Biochemist: The target is a DUF4258 domain-containing protein from Thermoprotei, possibly just one domain of it, and the binder is a 63-residue minibinder with two helices.

Target sequence: MNNFSGEKSFWKIRVSKHAVHRMKERRISLEDIYDTINDPYMYFYDSWNDLYLAVNIRGYAVVYAFHGNIVEIVTVLGKREFEALLSKYGKSRYKHL

Starting binder: MEELIREARKILPIIRYLNREYARLTRLYGAGDTSVAPEIEATKQEGFSYLPQFRRVTGKLGQ

Computed backbone of the complex, before any changes:
Amino acid sequence: MNNFSGEKSFWKIRVSKHAVHRMKERRISLEDIYDTINDPYMYFYDSWNDLYLAVNIRGYAVVYAFHGNIVEIVTVLGKREFEALLSKYGKSRYKHL
Amino acid sequence: MEELIREARKILPIIRYLNREYARLTRLYGAGDTSVAPEIEATKQEGFSYLPQFRRVTGKLGQ
Repeated sequence: MNNFSGEKSFWKIRVSKHAVHRMKERRISLEDIYDTINDPYMYFYDSWNDLYLAVNIRGYAVVYAFHGNIVEIVTVLGKREFEALLSKYGKSRYKHL
Repeated sequence: MEELIREARKILPIIRYLNREYARLTRLYGAGDTSVAPEIEATKQEGFSYLPQFRRVTGKLGQ
């Protein structure tokens, strides 16, 4: 059964409860999540936790994991928050793709 | 390590392109052009064919 209405990615997005809360705090919509994942300004792989970080031009990062063909949005990091993580853990953890 | 990053960087644009095509085609479908349905499915299947390769390459960066 084909259901193509409204989707902006060939994988399914699932948003964790924590990520929903962070999105509300930051006024980030699901559309913003899709736009960021599909066309990030910068893109990192977290080699410690097997997570992907898509950074948008406003500087916040969408943090997600793959579960087969499902993408789970784990959290959203603010600009200062993400920059602090990069500064603290650097290239040993975050691989710039 | 540098070779793995280079491999991931080759695959990533392909996945991004396929996602953009998927978004474009699904927008056309939602607007009434149902003739694009086979193209939507083909784009999805091609994207799924690259995901395991991308995941293998990035997974090796964690080792």

What does the site look like?

Structural biologist: It is rich in aromatics. A loop near the target's N-terminus presents F4, F10 and W11, and its strands supply Y43, Y45, Y52 and F66, with L97 at the C-terminus. Polar partners include the target's N38, D50 and K95. All structures and binding effects here are computed, with no experimental measurements behind them.

Biochemist: Take the starting binder as the parent. What does N19R+F48Y+L61I do?

Structural biologist: Computed binding goes down sharply, and the mutant cannot be placed reliably. In the parent, N19 hydrogen-bonds to target S9, N38 and the F10 backbone, F48 meets target F10 and N69, and L61 rests against target Y45 and K95. Arginine may be too long for that polar niche, but any of the three could be responsible.

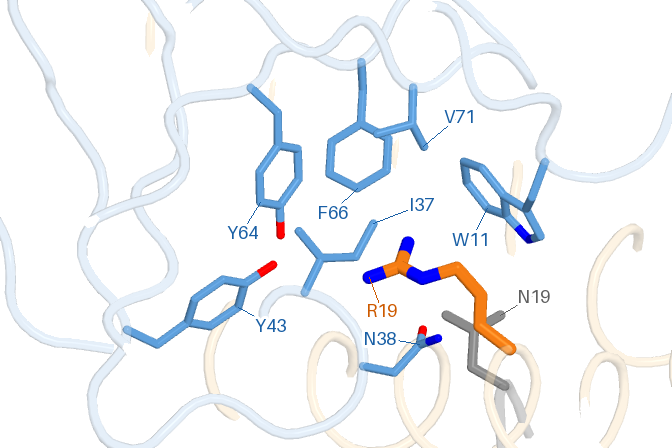
N19R near target W11, I37 and N38, with the old side chain gray, the new one orange and target residues blue. The close-ups each come from a single predicted structure, whose polar contacts are dashed; some don't hold up in repeat predictions, and the text doesn't count them.

Biochemist: And I15F+R55H?

Structural biologist: Predicted binding is greatly reduced, again without a trustworthy pose. The parent's I15 touches target W11, while R55 forms a salt bridge with target D50 and a hydrogen bond with Y52. Histidine is shorter and mostly neutral, and phenylalanine may crowd the tryptophan; their effects cannot be separated.

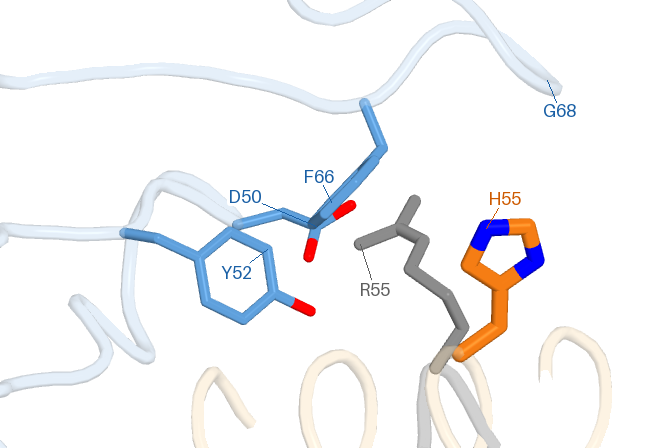
R55H laid onto the parent's pose, beside target D50, Y52 and F66.

Biochemist: What about L18S+N19Q, in the first helix?

Structural biologist: The modelled interaction gets much stronger, and this becomes the parent. S18 touches target F10, as leucine did. Q19 gives up the hydrogen bonds to target S9 and F10, keeps one to N38 and gains one to the I37 backbone. The extra methylene plausibly lets the amide reach a better partner, though the serine may contribute too.

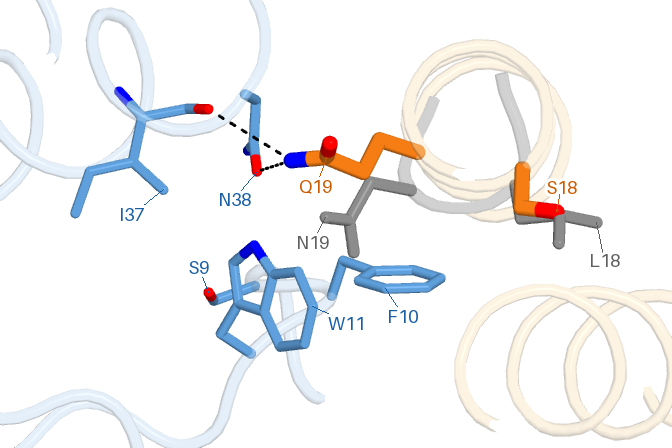
L18S+N19Q among target S9, F10, W11, I37 and N38.

Biochemist: How does Y29F+K44Y compare with that parent?

Structural biologist: Computed binding goes down a long way. Y29 lay against target F4, and F29 has no lasting contact. Where K44 touched only target F10, Y44 spreads along the loop and hydrogen-bonds to the K8 backbone. But the pose shifts, and the binder's S18 and Q19 no longer lie against F10, so the new contacts seem to cost established ones.

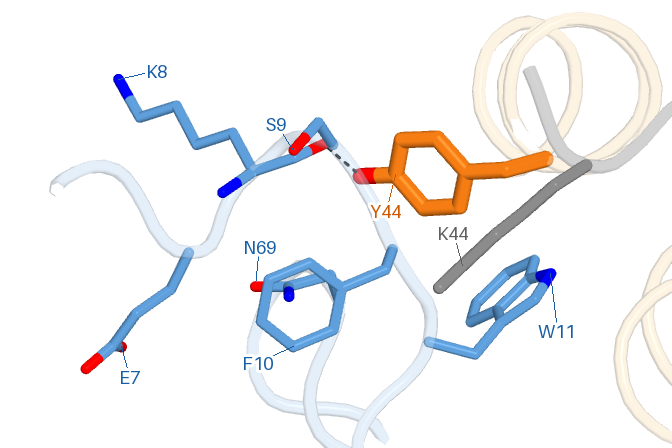
K44Y beside target K8, S9, F10, W11 and N69.

Biochemist: What happens with T58N+L61F?

Structural biologist: It is predicted to impair binding severely, leaving no dependable placement. The parent's T58 nestles against target Y45 and Y52 and hydrogen-bonds to both, using its backbone for Y45. L61 also leans on Y45. Losing threonine's compact shape, or adding a ring nearby, could spoil that fit.

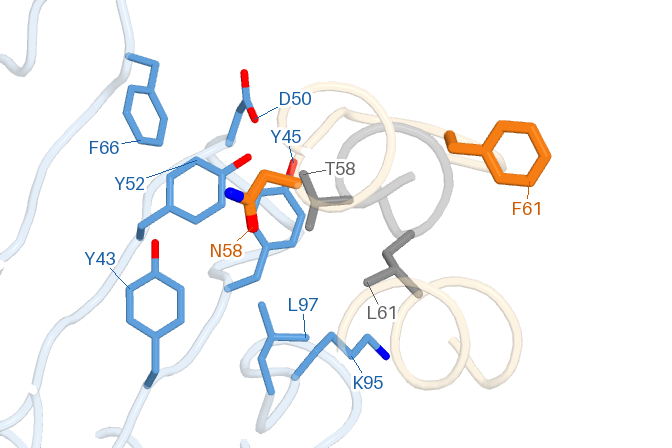
T58N+L61F overlaid on the parent's pose, near target Y45, Y52 and K95.

Biochemist: And R16I+R56E?

Structural biologist: Predicted binding is improved, so both mutations are carried forward. I16 touches target P40 as arginine did, and a compact hydrocarbon should suit a proline ring. Position 56 has no persistent contact either way. Elsewhere, the binder's A8 reaches target L97 and Q19 gains a hydrogen bond to target W11, suggesting that the first helix seats better.

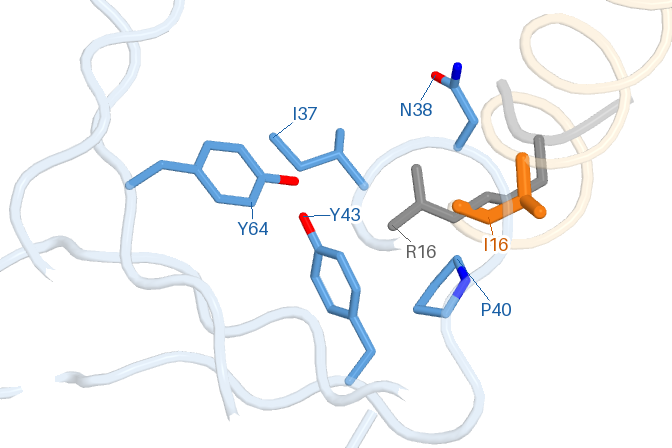
R16I next to target N38, P40 and Y43.

Biochemist: R9K+L12I looks chemically conservative. How does it fare?

Structural biologist: The modelled interaction gets far weaker, and the pose is uncertain. The parent's R9 hydrogen-bonds to the target's H96 backbone and lies along L97, while L12 touches target Y43 and L97. Lysine keeps the charge without the guanidinium group, and isoleucine branches closer to the backbone, so geometry may matter more here than chemical class.

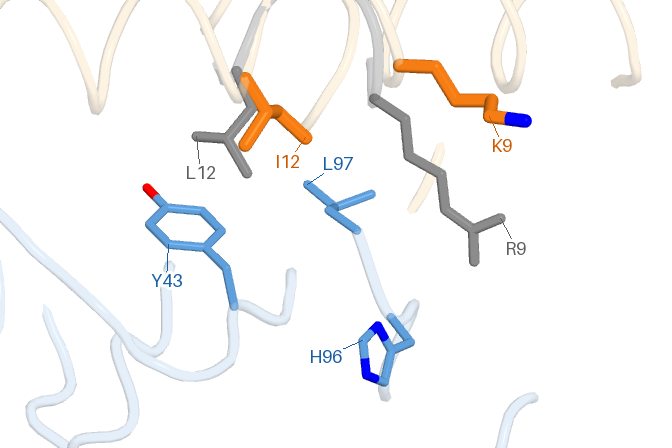
R9K+L12I superimposed on the parent's pose, by target Y43, H96 and L97.

Biochemist: What about F48V+L51E?

Structural biologist: Computed binding goes down. F48 covered target F10, W11 and N69, but valine reaches only F10. L51 touched target W11 and F66, and glutamate keeps only F66. Both withdraw from the tryptophan, and a carboxylate is probably a poor match for this aromatic patch.

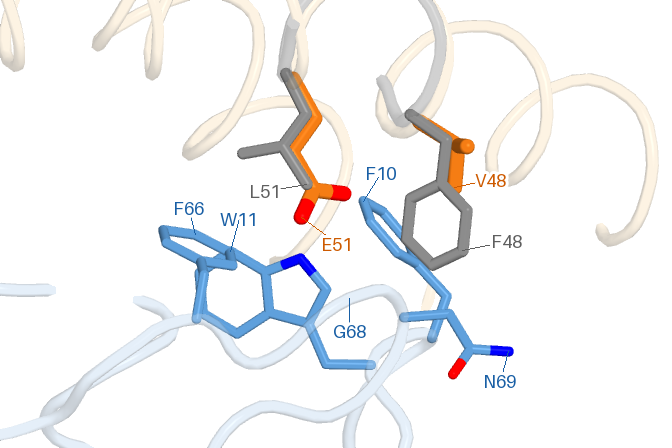
F48V+L51E facing target F10, W11, F66 and N69.

Biochemist: And M1D+I14K+G62S?

Structural biologist: Computed binding goes up, making this the new parent. M1 only grazed target K95, whereas D1 forms a salt bridge with it. S62 hydrogen-bonds to the target's S47 backbone, where glycine hardly made contact, and the binder's Q63 adds a backbone hydrogen bond to S47. Position 14 stays off the interface. Anchoring both ends is a likely explanation, though no mutation is isolated.

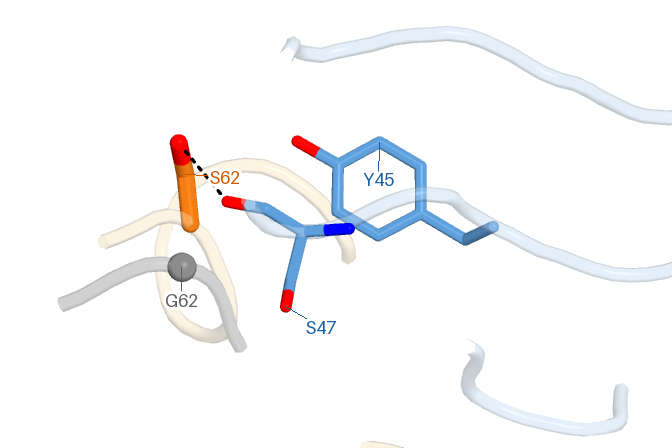
G62S beside target Y45 and S47.

Biochemist: What does R9Y+T58I do to it?

Structural biologist: Predicted binding is heavily reduced, with no credible pose. Tyrosine may not reproduce R9's hydrogen bond to the target's H96 backbone. Isoleucine keeps threonine's branching but has no hydroxyl to offer target Y52. Either could account for the loss.

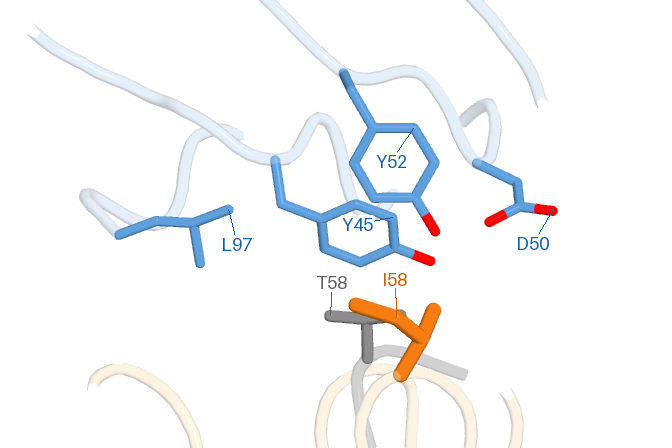
T58I near target Y45, D50 and Y52.

Biochemist: And Y22E+F54Q?

Structural biologist: That pair is predicted to impair binding greatly. Y22 lay along the target loop from E7 to F10, but glutamate touches only S9. F54 sat against target Y43, Y52 and L97, while glutamine meets F66 instead. The pose moves, breaking D1's salt bridge and R9's bond to target H96. The two rings probably help hold the binder in register.

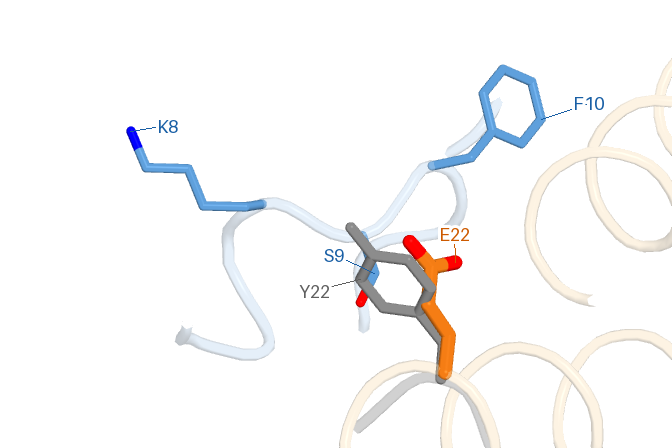
Y22E by target K8, S9 and F10, with the parent laid onto the new pose.

Biochemist: How about R9S+Y22T+Q63E?

Structural biologist: The modelled interaction gets weaker. Serine at binder position 9 only brushes target H96 and L97, and T22 retains just F10 from the target loop. E63 loses glutamine's hydrogen bonds to the target's S47 and S92 backbones, and the binder's S62 loses its bond too. The shorter side chains at 9 and 22 apparently cannot span the same surface.

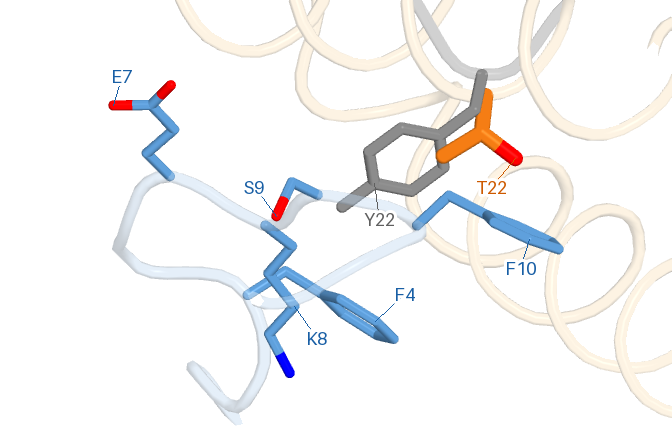
Y22T alongside target E7, K8, S9 and F10.

Biochemist: What comes of F48S+F54L+Q63Y?

Structural biologist: Computed binding goes down steeply. The binder's S48 scarcely reaches target F10, L54 only skims target Y52, and Y63 grazes target S47 without glutamine's hydrogen bonds. Q19 also loses its hold on target W11. Smaller side chains probably leave both aromatic patches poorly covered.

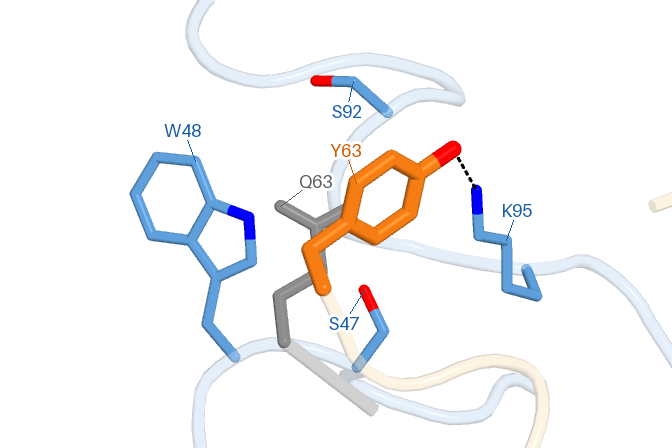
Q63Y near target S47, W48, S92 and K95.

Biochemist: And R9N+T58Y?

Structural biologist: Predicted binding is much reduced, and no reliable complex emerges. Asparagine is probably too short to bond to target H96 as R9 does, and tyrosine may not fit where T58 meets target Y45 and Y52. Every replacement of T58 so far has left the pose uncertain, though always alongside another mutation.

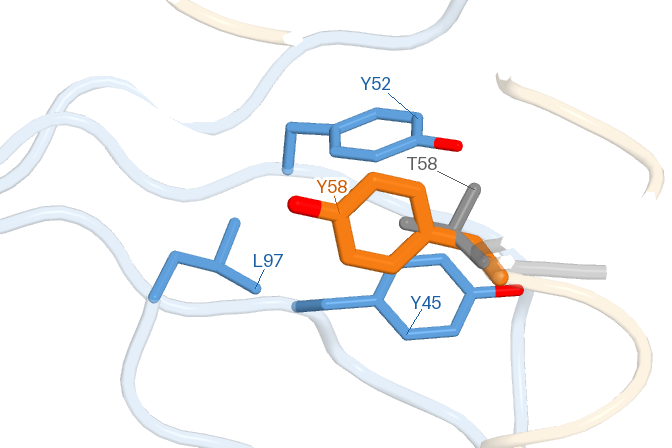
T58Y among target Y45, Y52 and L97.

Biochemist: What about A8H+F48Y+L51K?

Structural biologist: The modelled interaction gets much weaker, with the binder's position unresolved. The parent's A8 sits against target L97, where histidine may lack room. F48Y adds a hydroxyl and L51K a charge beside target W11. Like the glutamate earlier, lysine at 51 may be too polar for that surface.

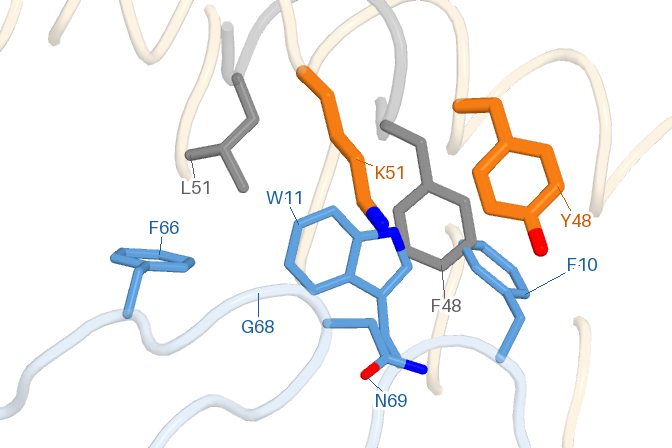
F48Y+L51K beside target F10, W11, F66 and N69.

Biochemist: E3A+I16R+S35A puts the original arginine back. What follows?

Structural biologist: Computed binding goes down. Positions 3 and 35 make no steady contact before or after, and R16 still touches target P40. However, A8 leaves target L97, and Q19 loses its hydrogen bonds to target W11 and I37. That partly reverses the gains seen with R16I+R56E, which points to isoleucine at 16 as helpful without proving it.

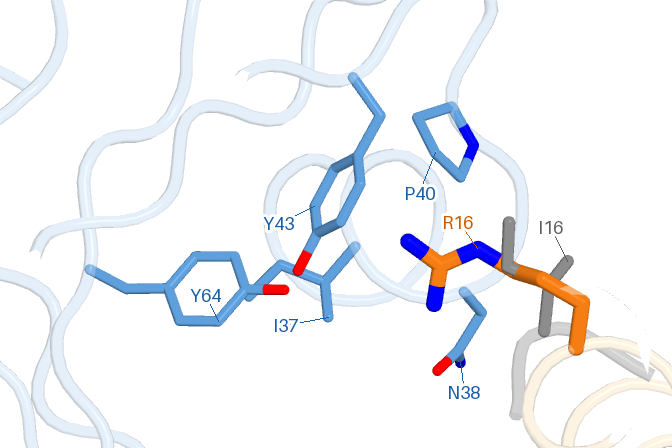
I16R next to target I37, N38 and P40.

Biochemist: And Q19M+Y29K?

Structural biologist: It is predicted to impair binding. Methionine touches target W11 and I37 but cannot replace the hydrogen bonds glutamine made to them. K29 loses tyrosine's contact with target F4, and the binder's T26 releases the target's E7 backbone. Filling the space at 19 seems insufficient, although the change at 29 may share the cost.

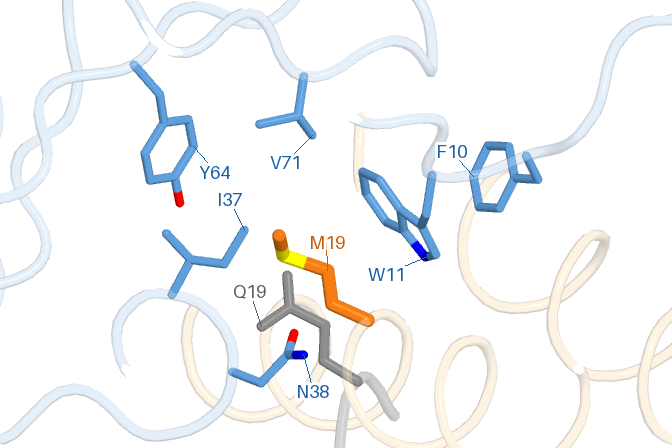
Q19M among target F10, W11, I37 and N38.

Biochemist: How does R9V+L61M fare?

Structural biologist: Predicted binding is reduced. M61 keeps leucine's partners, target Y45 and K95. V9 still touches target L97 but loses the hydrogen bond to the H96 backbone. That bond is the more visible loss, consistent with the decline in every mutant lacking R9.

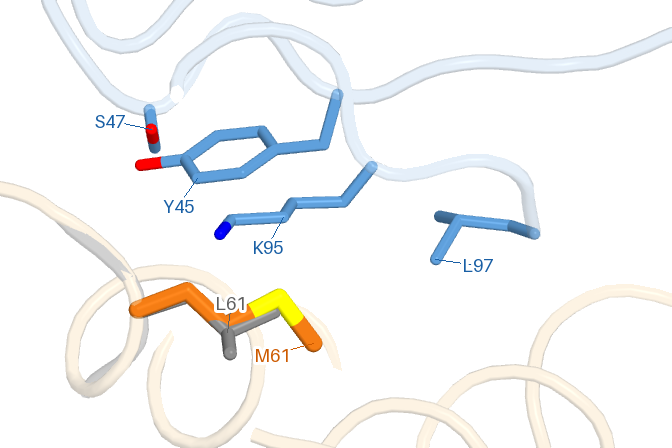
L61M against target Y45 and K95.

Biochemist: And Y22F+R55Q?

Structural biologist: Predicted binding is essentially unchanged, and the parent stays. F22 covers the same target loop as tyrosine, so the ring appears to matter more than the hydroxyl. Q55 loses the salt bridge to target D50 and makes only faint contact with Y52 and F66. Either that bridge contributes little or F22 compensates, so the earlier drop with I15F+R55H cannot simply be blamed on losing it.

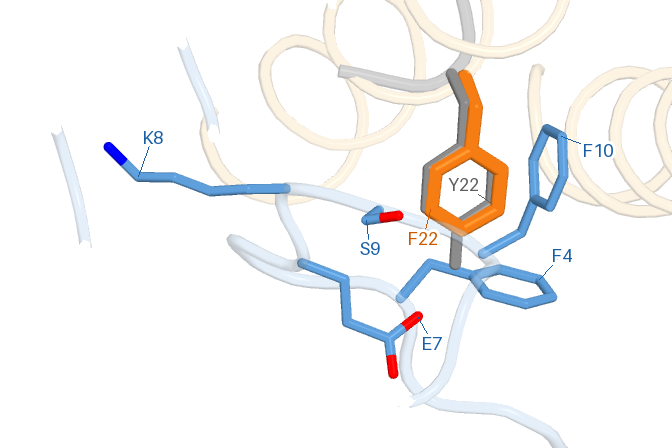
Y22F alongside target E7, K8, S9 and F10.

Biochemist: Which design comes out best overall?

Structural biologist: The one combining L18S+N19Q, R16I+R56E and M1D+I14K+G62S. Its predicted binding is greatly improved over the start, and its interface is modelled with confidence.

Final binder: DEELIREARKILPKIIYSQREYARLTRLYGAGDTSVAPEIEATKQEGFSYLPQFREVTGKLSQ

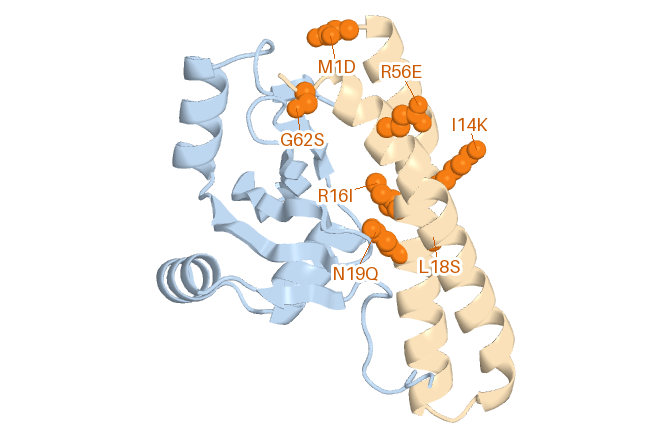
The final complex, target pale blue and binder pale orange, with side chains that differ from the start as orange spheres.

Biochemist: So what does this target want from a binder?

Structural biologist: Since the mutations come in groups, each position's role is an inference, but the predictions favor broad nonpolar coverage secured by well-placed hydrogen bonds. They favor an aromatic ring at binder position 22 along the target's N-terminal loop, with Y29 against target F4. F48 and L51 cover the target's F10, W11 and F66 patch, while L12 and F54 meet target Y43 and L97. Isoleucine at 16 appears to suit target P40.

For polar anchors, they favor R9 reaching the target's H96 backbone, Q19 (alongside S18) bonding to target W11 and I37, and a compact T58 against target Y45 and Y52, supported by L61. At the ends, D1 pairs with target K95, and S62 and Q63 hold the target's S47 backbone. Position 55 looks more flexible, accepting glutamine at least when paired with F22.

The predictions argue against shrinking the rings at 22, 48 and 54, placing a charge at 51, replacing R9, Q19 or T58, and adding bulk that gains local contacts while displacing the rest of the binder.